# Mutating a minibinder against a Burkholderia acyl carrier protein

The binder covers a mostly helical surface where aromatic and aliphatic side chains lie among serines, threonines and acidic residues. This surface belongs to an acyl carrier protein family member from an unclassified Burkholderia.

Target sequence: MENGIAEKNAFVAKVIGILEHIMAHKELDIHIEPDTPLFDSRILDSVTFVEFITALEVELDVSVPDQKMSTQFFATPAHIGEHFGN

Starting 69-residue minibinder: SKEEIKAKVEEAEKEIKELAAKIKKNLPSGMSMGEIVEYILGVDEQRELFYKLHSLLKEYLKMKKELNQ

The predicted pose of the binder on its target:
């Protein structure tokens, strides 16, 4: 399906938008790319990780089961797209 | 009841702030952010705080949505 790559890219863009929105509330003007390391950069920390998971579930209607609540599935926006982006 | 939802939103905001502060308190030193998050998820007491915050944030966002309709 030629639209599957476009849909995944659109999902990753929405993921980045949510992350940028969270960072804007913390008064951080940071540029996020699909390969940006989210934990090493401190974009995601113990609290913003929870805020981000919640936003994925509520805004993008994504299911995040407990066993996927780990840093390896959320390492970059591209990883998030691969593991949650249908 | 709009007044009841508004009161619940204000209570949730207070609880969210308190719970977030509790999660950040008493973390081991010398860890990267990824290690801190994995520590929280791996320790029963900390993981329960993480899940409680998650549940509270979901309720909060739903109430905020209803209040803004």
């Amino acid at each position: 399906m030629e639209n599957g790559i476009a849909e995944k890219n659109a999902f990753v863009a929405k993921v980045i938008g949510i992350l940028e929105h969270i960072m804007a509330h913390k008064e951080l003007d940071i540029h996020i790319e699909p390969d940006t390391p989210l934990f090493d950069s401190r974009i995601l920390d113990s609290v913003t990780f929870v805020e981000f998971i919640t936003a994925l579930e509520v805004e993008l209607d994504v299911s995040v089961p407990d066993q996927k609540m780990s840093t390896q599935f959320f390492a970059t926006p591209a990883h998030i797209g691969e593991h949650f982006g249908n | 009841s709009k007044e009841e939802i508004k009161a619940k939103v204000e209570e949730a905001e207070k609880e969210i702030k308190e719970l977030a502060a509790k999660i950040k308190k008493n973390l081991p030193s010398g860890m990267s952010m990824g290690e801190i998050v994995e520590y929280i998820l791996g320790v029963d007491e900390q993981r329960e705080l993480f899940y409680k915050l998650h549940s509270l944030l979901k309720e909060y966002l739903k109430m905020k949505k209803e209040l803004n309709q």

Every structure and binding outcome here comes from computational prediction rather than measurement.

Initially, binder helix 2 lies against target Phe39, Phe49 and Thr71, while helix 3 runs along target Val50, Thr54 and Val58. Each round mutates the parent sequence, the best design so far. Residues belong to the binder unless labelled as the target's.

## Round 1: p.Lys58Glu

The mutation p.Lys58Glu is predicted to weaken binding greatly. Lys58, on helix 3, rests against target Thr54, whereas the variant cannot be placed reliably. Repulsion between the new carboxylate and nearby target Glu57 is a plausible cause.

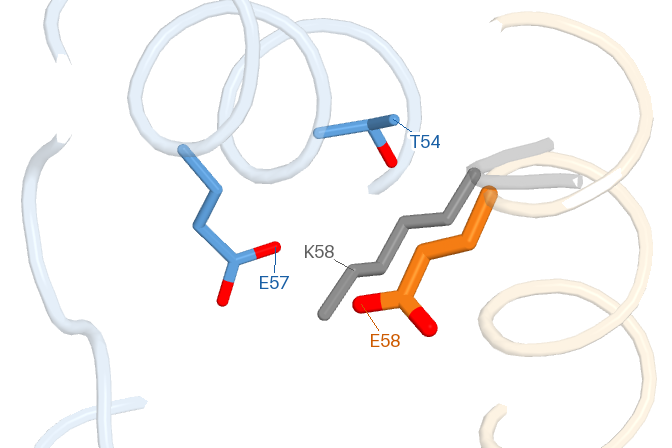
The p.Lys58Glu variant overlaid on the parent's pose, with the old side chain gray, the new orange, and target Thr54 and Glu57 blue. Only one of the repeated predictions is pictured each time, with dashes for its possible hydrogen bonds; the text counts only contacts that most of the models share.

## Round 2: p.Val37Ile

With p.Val37Ile, predicted binding is essentially unchanged. This helix 2 position keeps target Phe39, Phe49 and Thr71, and the longer side chain also reaches target Ser46. The added contact brings no clear benefit, so valine stays.

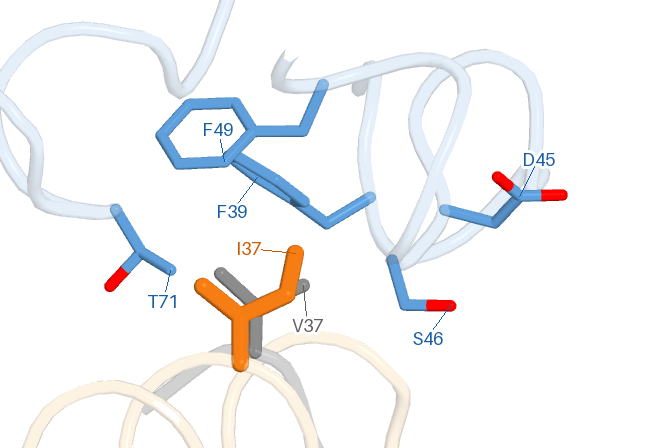
The p.Val37Ile site with target Phe39, Ser46, Phe49 and Thr71.

## Round 3: p.Leu41Met, p.Phe50Leu, p.His54Asn

Together, p.Leu41Met, p.Phe50Leu and p.His54Asn are far inferior by the score. No dependable complex emerges. In the parent sequence, Leu41 is peripheral, Phe50 covers target Phe49 and Val50, and His54 hydrogen-bonds to target Glu57. Shrinking the latter two side chains may undermine helix 3's hold.

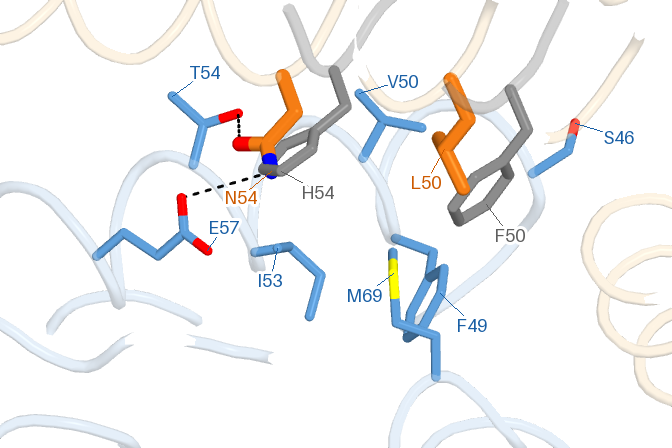
Mutations p.His54Asn and p.Phe50Leu beside target Phe49, Val50 and Glu57.

## Round 4: p.Ala20His, p.Leu57Arg, p.Leu61Asp

Combining p.Ala20His, p.Leu57Arg and p.Leu61Asp is predicted to diminish binding sharply. His20 still meets target Val47, and Arg57 adds a salt bridge to target Glu51. However, Asp61 only grazes target Thr54, where leucine covered both it and target Val58. The charge pair may not repay the lost nonpolar packing.

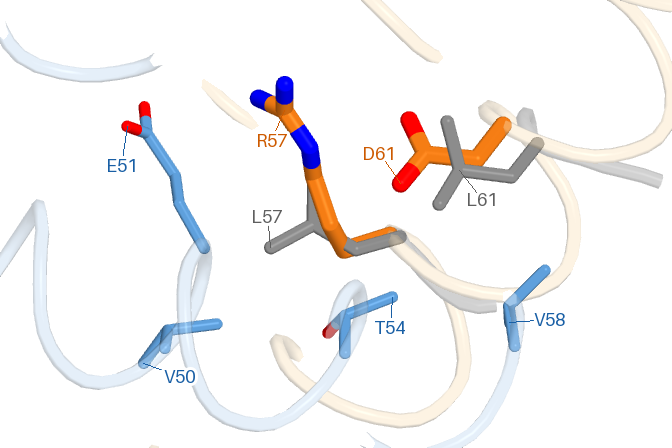
Mutations p.Leu57Arg and p.Leu61Asp with target Glu51, Thr54 and Val58.

## Round 5: p.His54Lys

The mutation p.His54Lys is predicted to strengthen binding and joins the parent sequence. A hydrogen bond to target Glu57 becomes a salt bridge, and packing shifts from target Thr54 to target Ile53. Lysine probably suits this spot by offering both a hydrocarbon stem and a positive tip. Nearby, Leu41 and Phe50 gain target Met69, and Tyr51 now hydrogen-bonds to target Asp66.

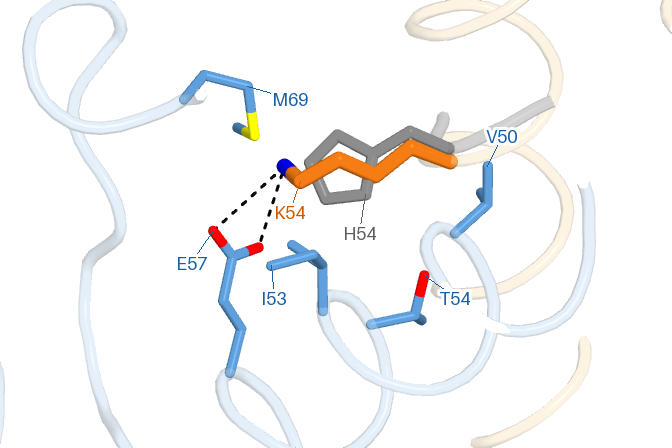
The p.His54Lys site with target Ile53, Thr54 and Glu57.

## Round 6: p.Tyr51Phe

By the score, p.Tyr51Phe is inferior. The ring, on helix 3, still touches target Met69, but without its hydroxyl it cannot hydrogen-bond to target Asp66. This suggests that the bond itself is useful.

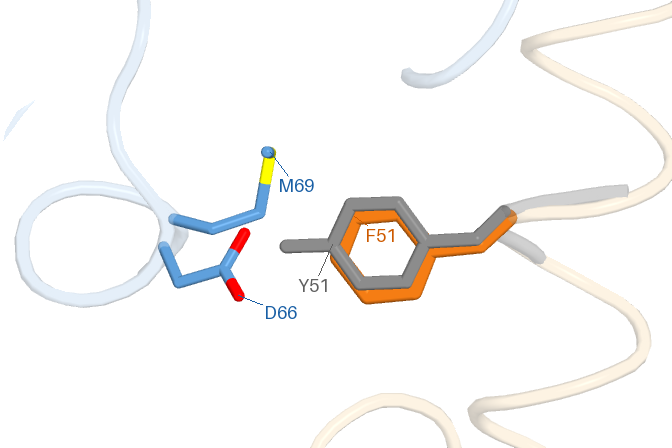
The p.Tyr51Phe site with target Asp66 and Met69.

## Round 7: p.Leu41Phe

Introducing p.Leu41Phe is predicted to weaken binding substantially. Either residue reaches target Met69 from helix 2, but Glu38 loses its packing against target Thr71, as does Tyr51 against target Met69. The bulkier ring may displace its neighbours.

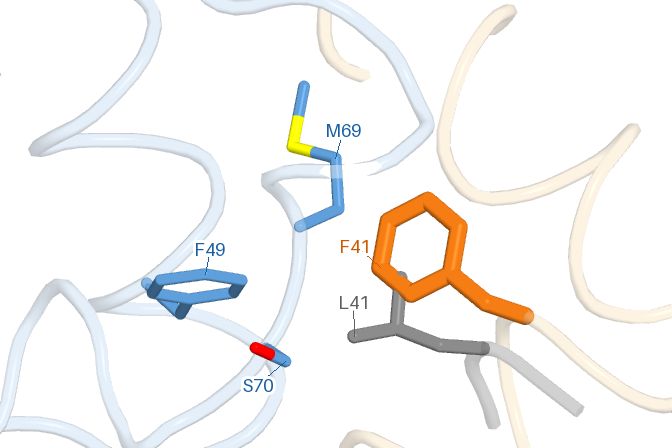
The p.Leu41Phe site with target Phe49, Met69 and Ser70.

## Round 8: p.Arg47Asn, p.Lys58Leu, p.Lys65Glu

The set p.Arg47Asn, p.Lys58Leu and p.Lys65Glu is far inferior by the score, and its placement is uncertain. Beforehand, Lys58 touches target Val58, while Arg47 and Lys65 hardly engage. All three mutations remove positive charge from helix 3, which could reduce attraction to this acidic surface.

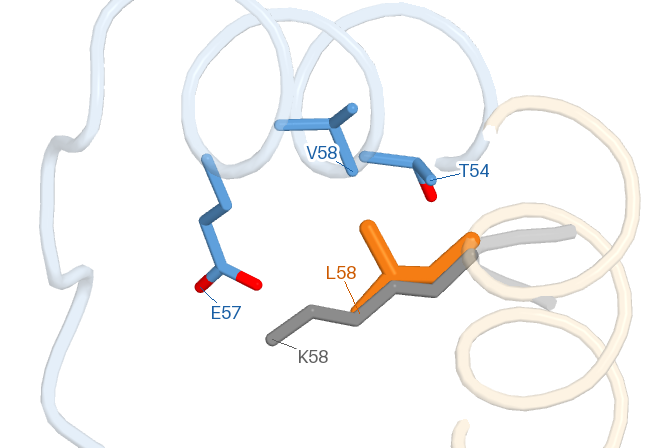
Mutation p.Lys58Leu overlaid on the parent's pose near target Thr54, Glu57 and Val58.

## Round 9: p.Tyr51Met, p.Leu57Lys, p.Leu61Met

Jointly, p.Tyr51Met, p.Leu57Lys and p.Leu61Met are predicted to diminish binding greatly. Lys57 forms a salt bridge with target Glu51 and Met61 adds target Val58, but Met51 forfeits the hydrogen bond to target Asp66. That loss, or a charge beside nonpolar target Val50, may outweigh the gains.

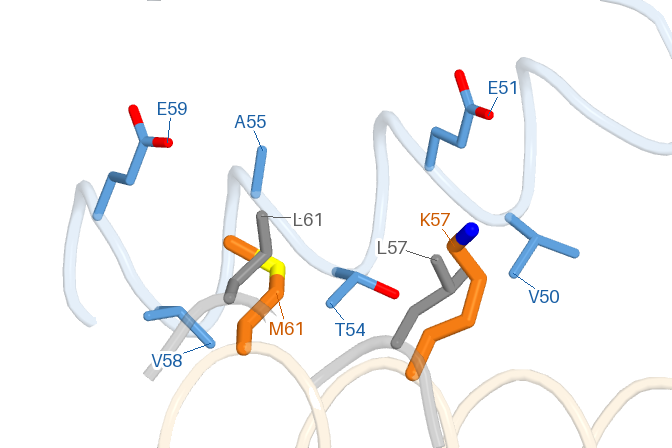
Mutations p.Leu57Lys and p.Leu61Met with target Val50, Glu51 and Val58.

## Round 10: p.Leu57Asp

Alone, p.Leu57Asp is predicted to weaken binding severely. Leucine lies across target Val50, Glu51 and Thr54, while the variant yields no trustworthy arrangement. Aspartate likely sacrifices hydrophobic cover and also repels target Glu51.

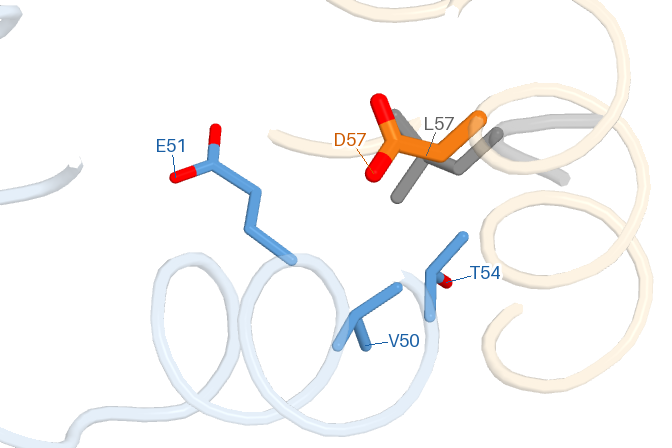
The p.Leu57Asp site with target Val50, Glu51 and Thr54.

## Round 11: p.Ile36Phe, p.Glu38Arg, p.Ile40Met

The helix 2 mutations p.Ile36Phe, p.Glu38Arg and p.Ile40Met are collectively much inferior by the score. Phe36 gains target Asp45 and Ser46, while Met40 draws back from that serine. Arg38 has no lasting partner, whereas glutamate hydrogen-bonds to target Thr71, including its backbone. Arginine's side chain cannot accept such bonds, which probably contributes.

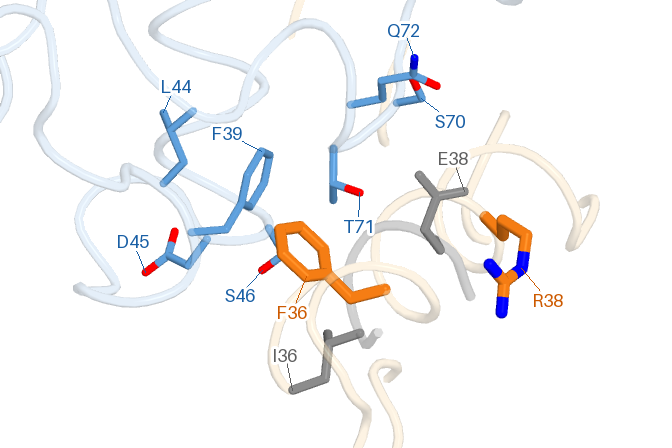
Mutations p.Ile36Phe and p.Glu38Arg with target Asp45, Ser46 and Thr71.

## Round 12: p.Lys24Val, p.Glu38Leu, p.Leu61Pro

Applying p.Lys24Val, p.Glu38Leu and p.Leu61Pro is predicted to diminish binding steeply. The complex is too uncertain to interpret. In the parent sequence, these positions meet target Val47, Thr71 and Thr54, respectively. Leucine cannot reproduce glutamate's hydrogen bonds, and proline may distort helix 3.

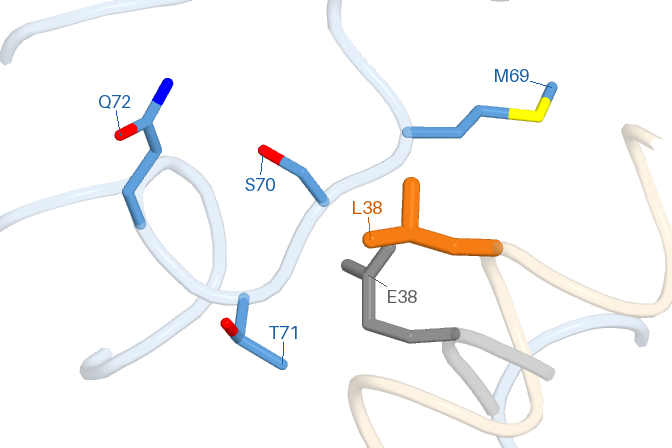
The p.Glu38Leu site with target Ser70 and Thr71.

## Round 13: p.Gly34Ala

The mutation p.Gly34Ala is predicted to boost binding and is carried forward. Glycine scarcely reaches target Phe39 and Thr71, while alanine nestles against both. Its methyl group probably fills a small gap and may also steady helix 2.

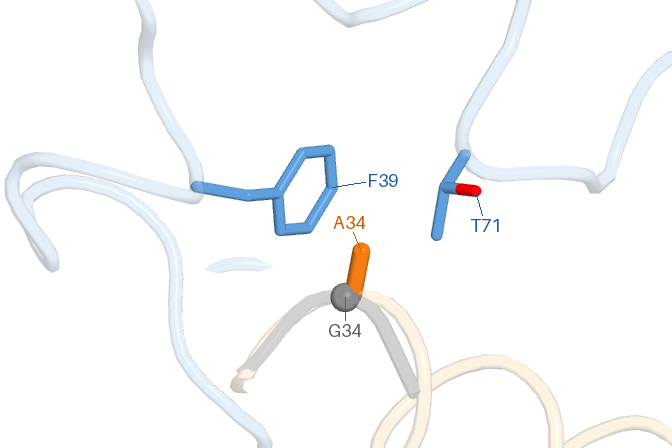
The p.Gly34Ala site with target Phe39 and Thr71.

## Round 14: p.Ile23Val, p.Lys24Arg, p.Met33Phe

A variant bearing p.Ile23Val, p.Lys24Arg and p.Met33Phe is far inferior by the score. In the loop, Val23 gains target Val47 and Arg24 pairs with target Asp45. Phe33 keeps target Phe39 but trades target Arg42 and Asp45 for target Leu44 and Phe49. Meanwhile, Ala34 and Val37 lose target Thr71, and Val37 also loses target Phe39, suggesting that the ring levers helix 2 out of place.

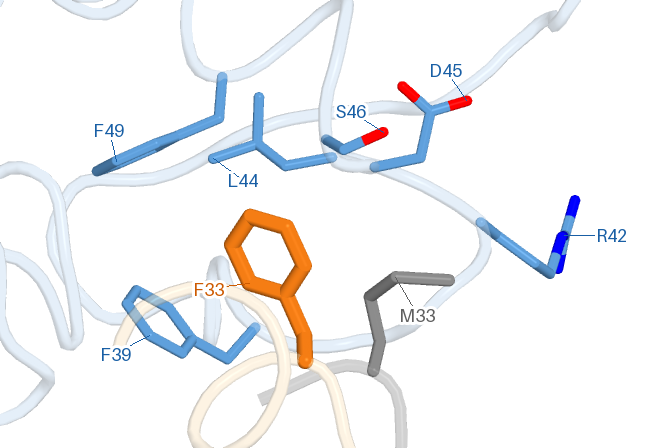
The p.Met33Phe site with target Phe39, Arg42, Leu44 and Phe49.

## Round 15: p.Leu57Gly

Removing a side chain through p.Leu57Gly is predicted to weaken binding. Packing across target Val50, Glu51 and Thr54 dwindles to a faint touch on the threonine, which Lys58 now contacts. Since no charge is introduced, leucine's bulk or helical preference appears valuable in itself.

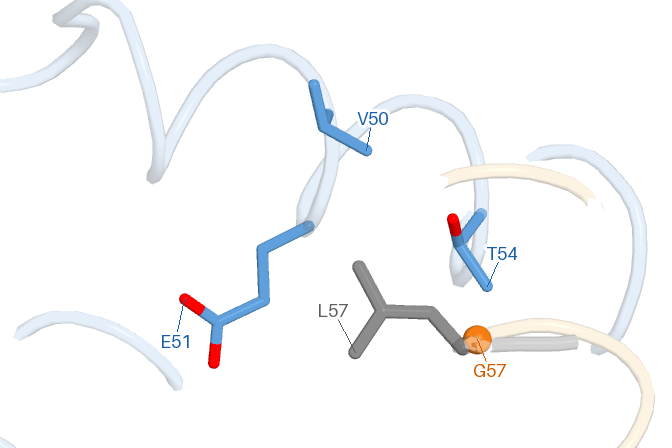
The p.Leu57Gly site with target Val50, Glu51 and Thr54.

## Round 16: p.Leu27Gly, p.Val37Ile, p.Lys58Tyr

The combination p.Leu27Gly, p.Val37Ile and p.Lys58Tyr is superior by the score, and all three enter the parent sequence. Gly27 gives up a marginal loop contact with target Ser46, while Lys24 leaves target Val47 and gains a backbone hydrogen bond to that serine. Ile37 adds target Asp45 and Ser46. Tyr58 surrenders the salt bridge that Lys58 by now makes with target Glu57, but covers target Thr54 and Val58.

Loop flexibility and broader packing may both help. No single mutation earns the credit, and p.Val37Ile alone makes little difference in round 2.

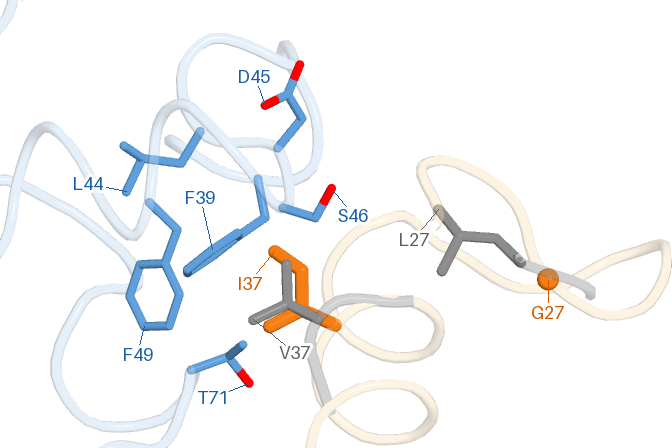
Mutations p.Val37Ile and p.Leu27Gly with target Phe39, Asp45, Ser46 and Phe49.

## Round 17: p.Met33Glu

Predicted binding stays about level with p.Met33Glu, so methionine remains. Glu33 loses target Phe39 but still lies against target Arg42 and Asp45, without forming a salt bridge. Methionine's contact with the ring seems dispensable, perhaps because Ala34 and Ile37 also cover it.

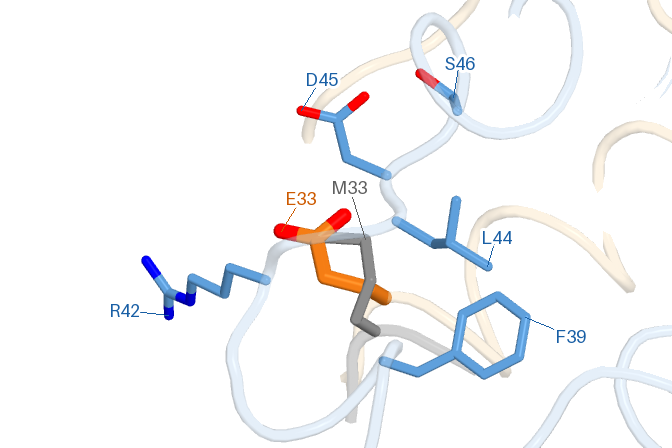
The p.Met33Glu site with target Phe39, Arg42 and Asp45.

## Round 18: p.Lys24Arg, p.Phe50Tyr, p.Lys54Leu

Taken together, p.Lys24Arg, p.Phe50Tyr and p.Lys54Leu are predicted to weaken binding greatly. No reliable binding mode appears, so the fate of the loop's bond to target Ser46 is unknown. Leu54 cannot keep the salt bridge to target Glu57, and Tyr50 may bury a hydroxyl among target Phe49, Val50 and Met69.

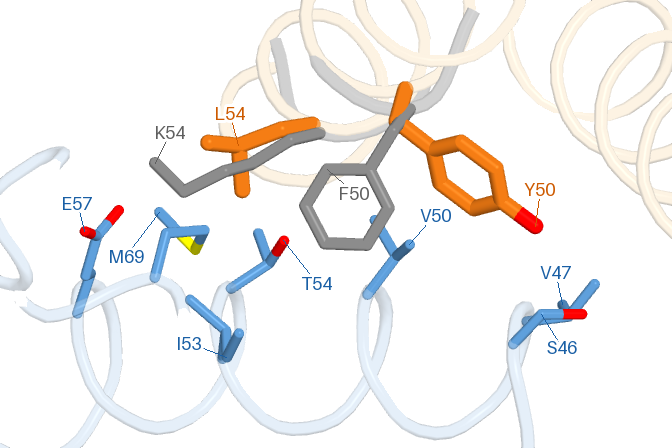
Mutations p.Lys54Leu and p.Phe50Tyr overlaid on the parent's pose near target Val50, Glu57 and Met69.

## The resulting design

The best design is that of round 16, carrying p.Leu27Gly, p.Gly34Ala, p.Val37Ile, p.His54Lys and p.Lys58Tyr. It is far superior to the start by the score, and its interface is confidently predicted.

Final sequence: SKEEIKAKVEEAEKEIKELAAKIKKNGPSGMSMAEIIEYILGVDEQRELFYKLKSLLYEYLKMKKELNQ

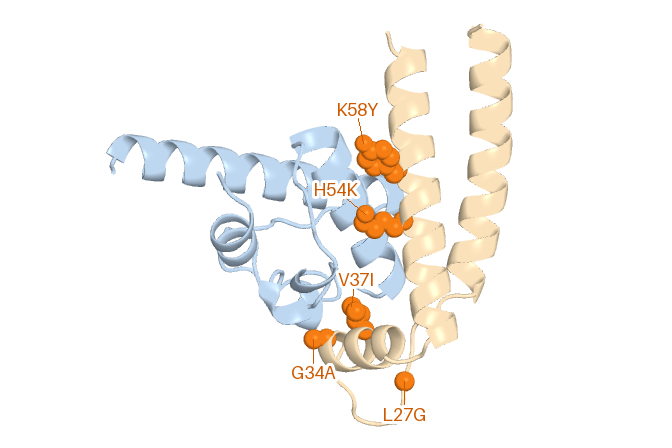
The whole final complex, with the target pale blue, the binder pale orange, and side chains that differ from the start as orange spheres.

## What this target wants from a binder

On helix 2, the predictions favor compact nonpolar side chains against target Phe39 and Thr71: alanine at 34, and valine or isoleucine at 37. On helix 3, they favor hydrophobic cover from Phe50, Leu53, Leu57 and Leu61 along the strip formed by target Phe49, Val50, Thr54 and Val58, where Tyr58 also fits. Within that helix 3 group, Leu57 has the most direct support.

The favored polar partners are lysine at 54 for target Glu57 and a tyrosine hydroxyl at 51 for target Asp66. A hydrogen-bond acceptor at 38 for target Thr71 also appears important, although it is only tested in combinations.

The predictions argue against acids at 57 or 58, glycine at 57 and phenylalanine at 41. Less conclusively, they disfavor a ring at 33, a positive charge at 57, and aspartate or proline at 61. A new salt bridge is no assurance of stronger predicted binding when existing packing or hydrogen bonds are lost alongside it.